Substitutions in a nanobody against a Brevibacillus DUF1836 protein

The target is a DUF1836 domain-containing protein from Brevibacillus.

Target sequence: MSQEFTYYDWFLEQNLTSEQESKLNILLYLISDKLTHEKIVEDYDRKIRQTAPEFVHILDAPEITHELIITTLVANFQLTRESVSQMFEGMRNQGNFAKLAEFMKEYK

Starting nanobody, numbered sequentially along the chain: QVQLVESGGGLVQPGGSLRLSCAASGIIYRIIYMGWYRQAPGKQRELVARSLNERHQRYADSVKGRFTISRDNDKSTVYLQMNSLKPEDTAVYYCNIFYQGRDYFDFGHSWGQGTQVTVSS

Folding the sequences together gives this model.
């Protein structure tokens, strides 16, 4: 019996650079925190602004939307919208990033 | 920074086996993956195997069925069991780690110094 496609299956298929791998993880955790309405600790806010300024629009967004998430992923990792959709399907199947994966369930 | 130490390389005859080990030390909150690359003289470094966990591994086509990657997360150690070795497996084998460090958003990569594997009669 074959296993379901997971986030790790998707991740292993990507040809991301080491820097992009690091930045992807930063972004996914940042989005997950914003969706759970947890306050970003001041030290982490500062670190994101210093080391990942391309994600400041996520950090400062008053509300996280589906389109904001997708356009950020597409632009920063040269992904297609289809690949991003596969990533979220993998997250749902695997159970990691659960709030983010559920939030993105309704996106087309 | 995270330091990686490889061991287990050496000289072996065709058809033989070797087990490589790589231990990571330093401040590690979470290991995202560990893996092995190799570089033969005159060639580019290539992925051999990568493990995100015990159920999610990727192997180069040339080693599938012969090599098995495994991890001991308690010891921050990755192993590569190499069976049915061939002369074309001769290379310097490098351990690699992608990890989350001290801070919540601290993600990094490190490489070992390499260990020589020579398959020759």

Every structure and effect reported here is computed by a model, not measured.

Is the interaction with the target likely to be reinforced by I32F?

Prediction: Yes, likely reinforced. In the binder's CDR1, I32 only grazes the target's N25, whereas F32 rests against the target's Y8. The neighboring binder residue Y33 also gains contact with Y8, so a small aromatic cluster may explain the improvement, although other contacts shift too. I32F is carried forward, and each later design is built on and compared with the best design so far.

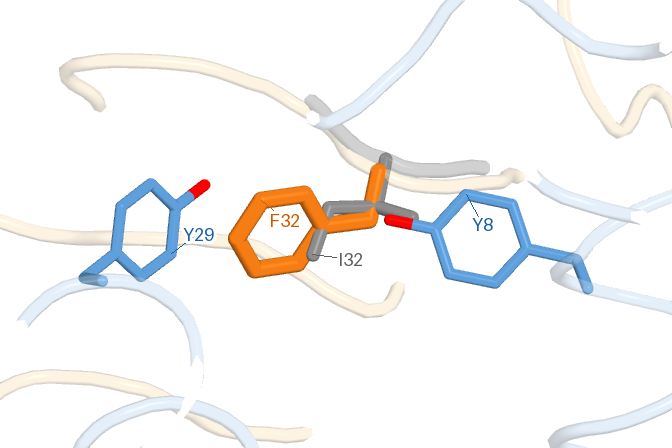
I32F beside target Y8 and Y29, with the old binder laid onto the new pose, the old side chain gray, the new one orange and target residues blue. In every panel, a dashed line is a polar contact in that particular model; only those that persist from model to model count as bonds in the text.

Which bin does R102G belong in: stronger binder, weaker binder, or no change?

Prediction: Weaker binder. Neither arginine nor glycine makes steady contact with the target from this CDR3 position, so the contacts do not explain the loss. Glycine may make the loop too flexible. R102 stays.

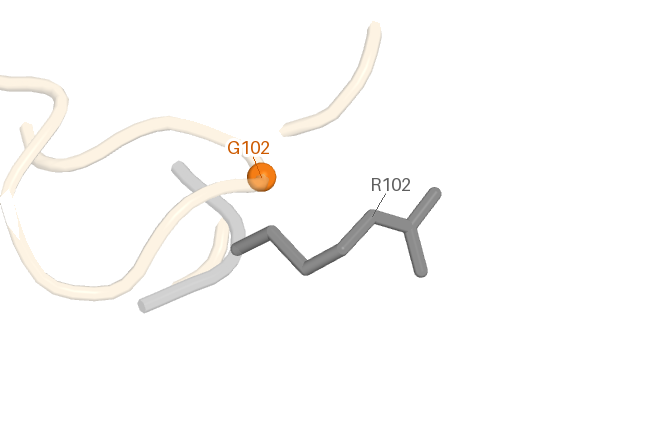
R102G, with no target residue near enough to be drawn.

Would R58Y hurt the binder's grip on the target?

Prediction: Yes, it would weaken binding greatly. In CDR2, R58 lies against the target's Q3, hydrogen bonds to the E4 backbone and forms a salt bridge with D9. With tyrosine, the model cannot place the binder reliably. Losing the positive charge that complements D9 is a plausible cause, and R58 is kept.

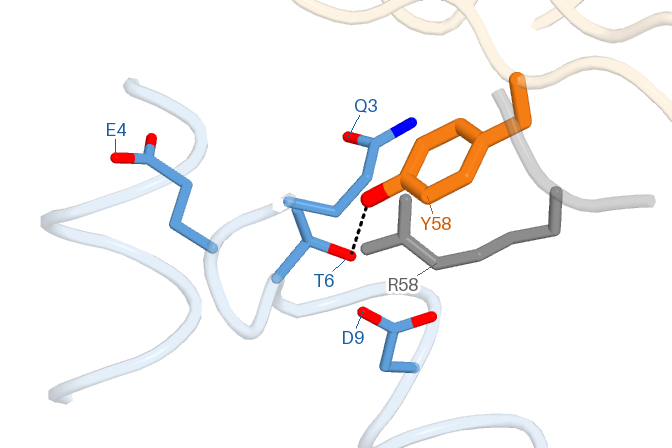
R58Y with target Q3, E4, T6 and D9.

Is D103Y likely to make the binder stickier toward the target?

Prediction: No, likely much less sticky. D103 in CDR3 touches the target's Y44 and forms a salt bridge with its K47. Tyrosine still touches Y44 but has no charge to offer the lysine, which suggests that the ion pair matters more than added bulk. The substitution is dropped.

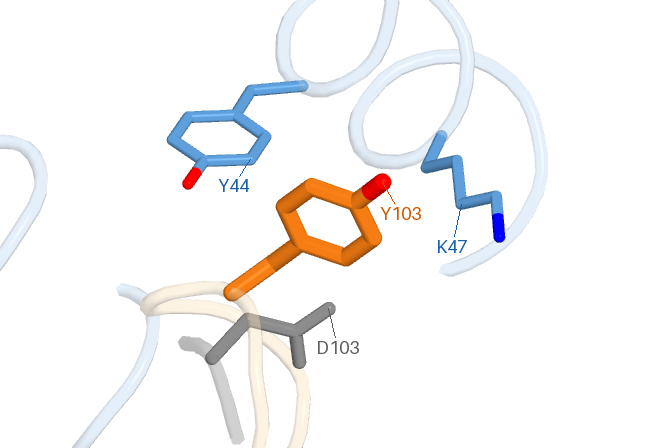
D103Y with target Y44 and K47.

Is R55G likely to reinforce the interaction?

Prediction: No, likely undermined. From CDR2, R55 forms a salt bridge with the target's E4 and hydrogen bonds to the backbone of N93 and Q94. Glycine has no side chain to make these links. The binder's R50 and L52 find new contacts, but apparently too little to compensate, so R55 remains.

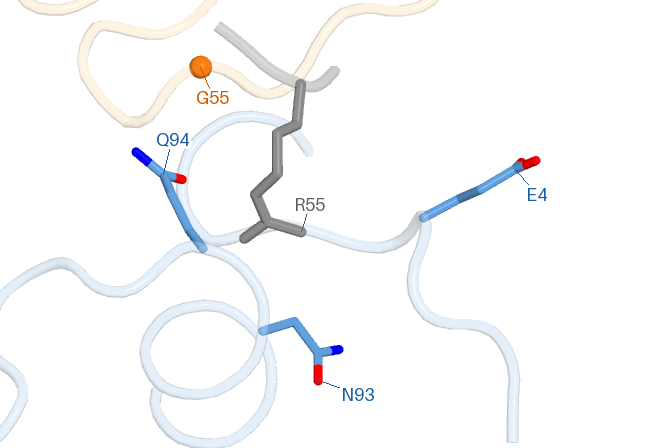
R55G with target E4, N93 and Q94.

Does Y104D/F105L give a stronger binder, a weaker binder, or no change?

Prediction: A much weaker binder. In CDR3, Y104 lies against the target's Y29 and Y44 and hydrogen bonds to D33, while D104 retains only Y44. L105 touches the same target residues as F105: I26, Y44, K47 and I48. An aspartate near D33 may be repelled, and leucine may fill its space less well, but the two effects cannot be separated. Neither substitution is kept.

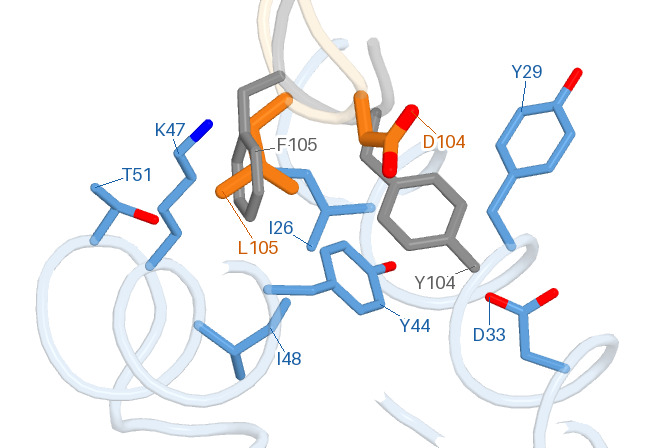
Y104D/F105L with target I26, Y29, D33, Y44, K47, I48 and T51.

Would the Y33W/R58Y variant hurt the binder's grip?

Prediction: Yes, it would weaken binding greatly. Y33 in CDR1 sits against the target's Y8 and L12, and R58 links to Q3, E4 and D9, but the double variant has no dependable pose. R58Y does comparable damage alone, so this design says little about tryptophan at 33. The pair is discarded.

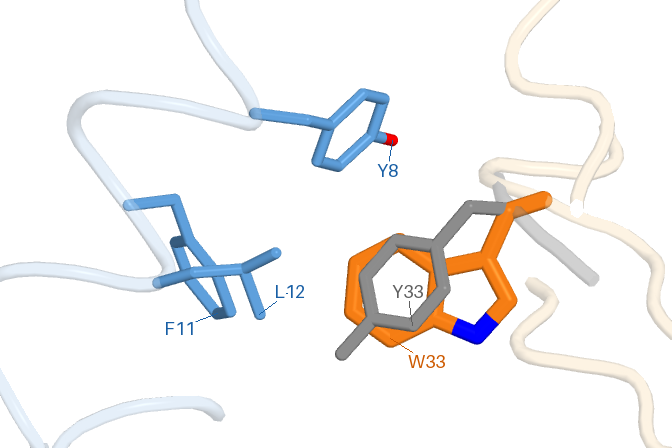
Y33W with target Y8, F11 and L12.

Is F98W likely to make the binder stickier?

Prediction: No, likely far less sticky. F98 in CDR3 meets the target's F11, one aromatic side chain against another. With tryptophan, the binder's placement becomes uncertain, perhaps because the larger double ring does not fit between the partners. F98 stays.

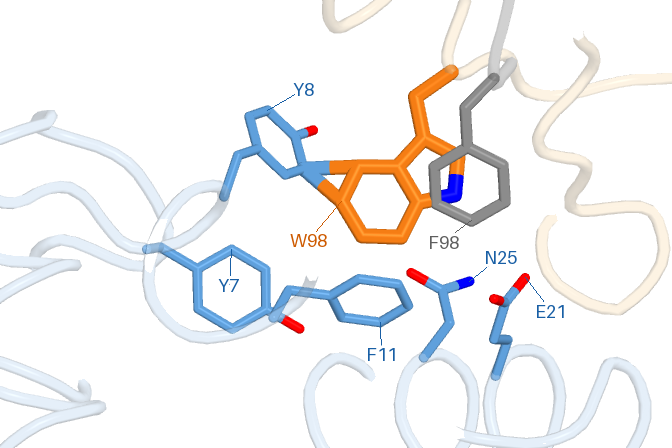
F98W with target Y7, Y8, F11, E21 and N25.

Is the interaction likely to be reinforced by D103E?

Prediction: No, likely undermined. Glutamate preserves this CDR3 position's salt bridge to the target's K47 but gives up the contact with Y44. The loss is smaller than with D103Y, suggesting that the charge matters most and that the shorter aspartate best satisfies both target residues. D103 is retained.

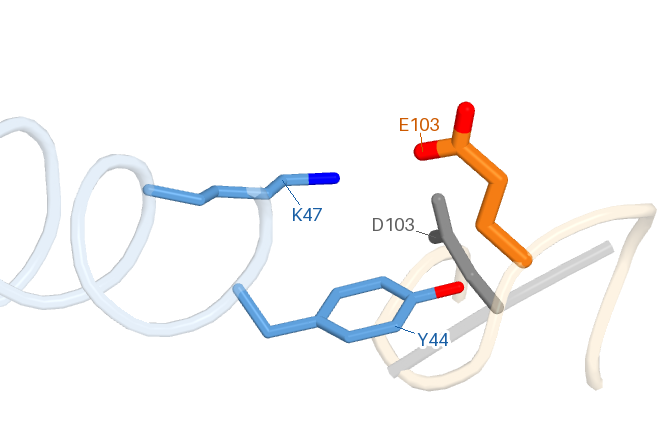
D103E with target Y44 and K47.

Where does Y33F fall: stronger binder, weaker binder, or no change?

Prediction: Essentially no change. Phenylalanine keeps the CDR1 tyrosine's contacts with the target's Y8 and L12 and adds F11. The ring seems to do the work on this hydrophobic patch, with the hydroxyl dispensable. With no clear gain, Y33 stays.

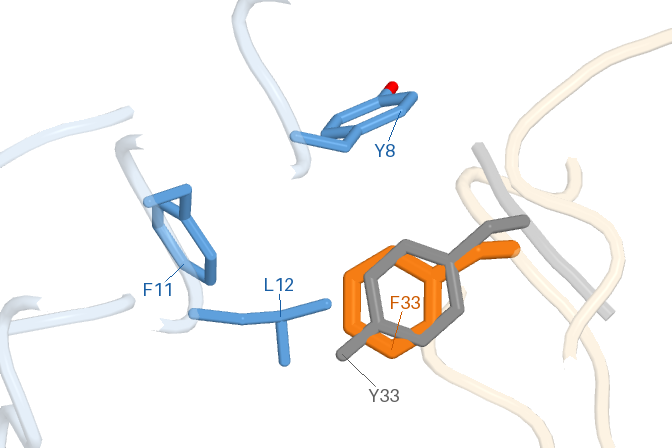
Y33F with target Y8, F11 and L12.

Would Y33N hurt the binder's hold on the target?

Prediction: Yes, it would weaken binding greatly. Asparagine replaces the ring that covers the target's Y8 and L12 with a small polar group, and no trustworthy pose results. Together with Y33F, this points to a need for a sizable nonpolar surface here. The substitution is not kept.

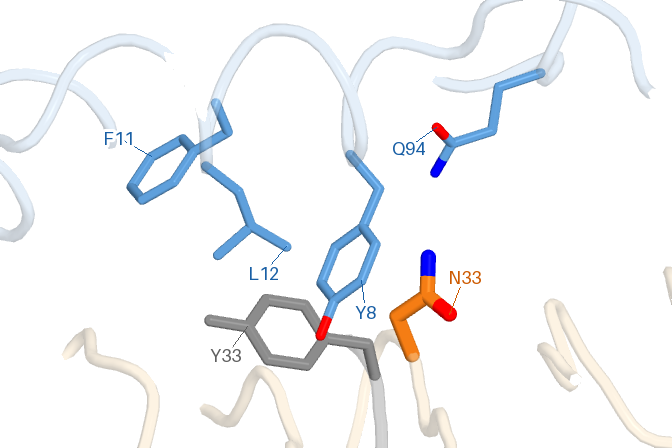
Y33N with target Y8, F11, L12 and Q94.

Is Q100L likely to make the binder stickier toward the target?

Prediction: No, likely less sticky. Glutamine and leucine alike only brush the target's Y29 from this CDR3 position. The extra hydrophobicity buys no real packing, and the contacts leave the decline unexplained. Q100 remains.

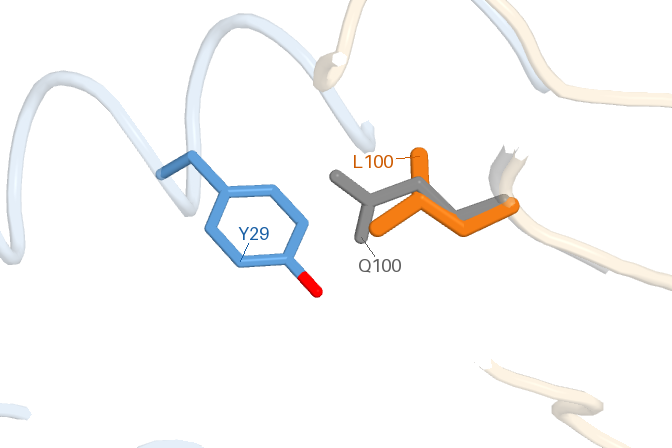
Q100L with target Y29.

Is N53L likely to reinforce the interaction with the target?

Prediction: No, likely severely undermined. N53 in CDR2 makes only glancing contact with the target's Q94, yet with leucine the model finds no convincing arrangement. So light a contact hardly explains this, though a branched, nonpolar side chain may suit the loop or its polar neighbor poorly. N53L is dropped.

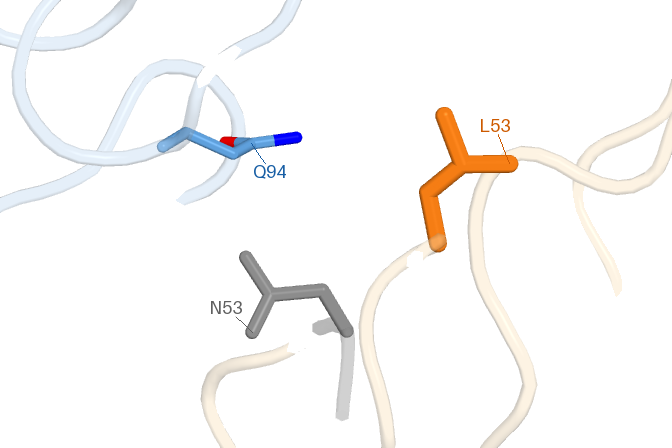
N53L with target Q94.

Which bin fits R50Y: stronger binder, weaker binder, or no change?

Prediction: A much weaker binder. R50 in CDR2 lies against the target's L12, and the tyrosine variant cannot be positioned with confidence. A rigid ring may not fit where the flexible arginine does, or the positive charge near the target's D9 may matter. R50 is kept.

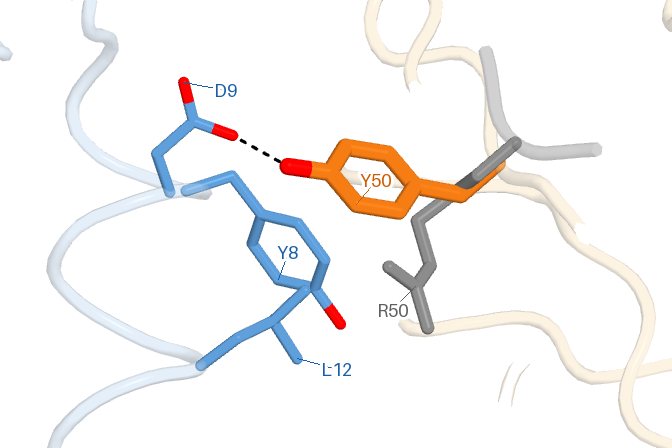
R50Y with target Y8, D9 and L12.

Would the N53S/Y104R variant hurt the binder's grip on the target?

Prediction: No, it would improve it greatly. In CDR3, R104 keeps the tyrosine's contact with the target's Y29, loses Y44, and turns the hydrogen bond to D33 into a salt bridge. In CDR2, S53 settles against the target's Q94, which N53 only grazed, and the binder's L52 gains a backbone hydrogen bond to Q94. The binder's R30 loses its hydrogen bond to Y29.

Charge pairing at D33 and a closer approach to Q94 could both contribute, but neither substitution is tested alone. Both are carried forward in the best design so far.

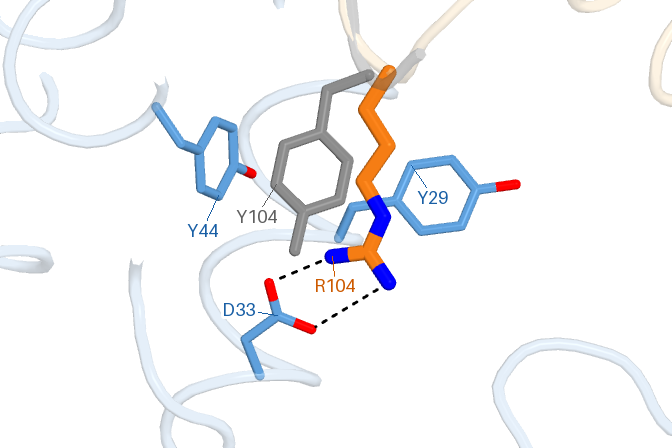
Y104R with target Y29, D33 and Y44.

Is F107Y likely to make the binder stickier?

Prediction: Yes, likely stickier. F107 in CDR3 rests on the target's S22, N25 and Y29, and tyrosine keeps the first two. Its hydroxyl may suit these polar surroundings, but no new hydrogen bond appears, so the contacts do not account for the gain. F107Y is carried forward.

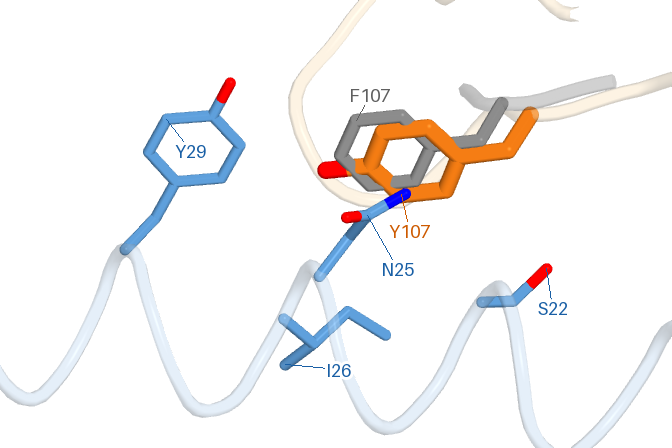
F107Y with target S22, N25, I26 and Y29.

Is the interaction likely to be reinforced by L52W?

Prediction: No, likely severely undermined. L52 in CDR2 touches the target's Y8 and makes a backbone hydrogen bond to Q94. Tryptophan keeps Y8 but loses that bond. The binder's F32 and Y33 also come away from Y8, and Y33 moves from the target's F11 toward E21. The bulky ring probably crowds out the aromatic cluster, so L52 stays.

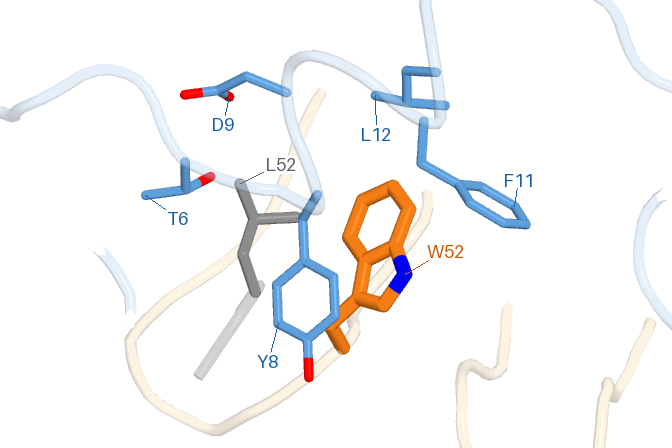
L52W with target T6, Y8, D9, F11 and L12.

The best design overall carries I32F/N53S/Y104R/F107Y. It has a confidently modelled interface and is predicted to bind far better than the starting nanobody.

Final sequence: QVQLVESGGGLVQPGGSLRLSCAASGIIYRIFYMGWYRQAPGKQRELVARSLSERHQRYADSVKGRFTISRDNDKSTVYLQMNSLKPEDTAVYYCNIFYQGRDRFDYGHSWGQGTQVTVSS

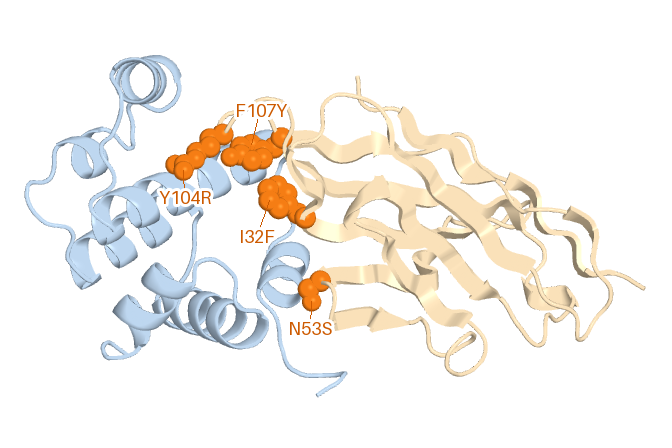
The whole final complex, with the target pale blue, the binder pale orange and side chains that differ from the start as orange spheres.

Against this target, the predictions favor close-fitting hydrophobic cover for the helical patch of Y8, F11 and L12. The binder supplies it with F32, tyrosine or phenylalanine at 33, L52 and F98, alongside R50. Farther along the interface, binder F105 sits among the target's I26, Y44, K47 and I48, and tyrosine is preferred to phenylalanine at 107, against the target's S22 and N25.

The predictions also favor matched charges and polar links: binder R58 with target D9, binder D103 with target K47, and binder R55 reaching the target's N93 backbone. Arginine at 104, facing the target's D33, and a small serine at 53, beside its Q94, are favored as a pair.

They disfavor tryptophan at binder positions 52 and 98, tyrosine at 50, 58 and 103, asparagine at 33, glycine at 55, the longer glutamate at 103, and Y104D/F105L together. Even positions with little target contact call for care, since N53L, Q100L and R102G are all predicted to weaken binding.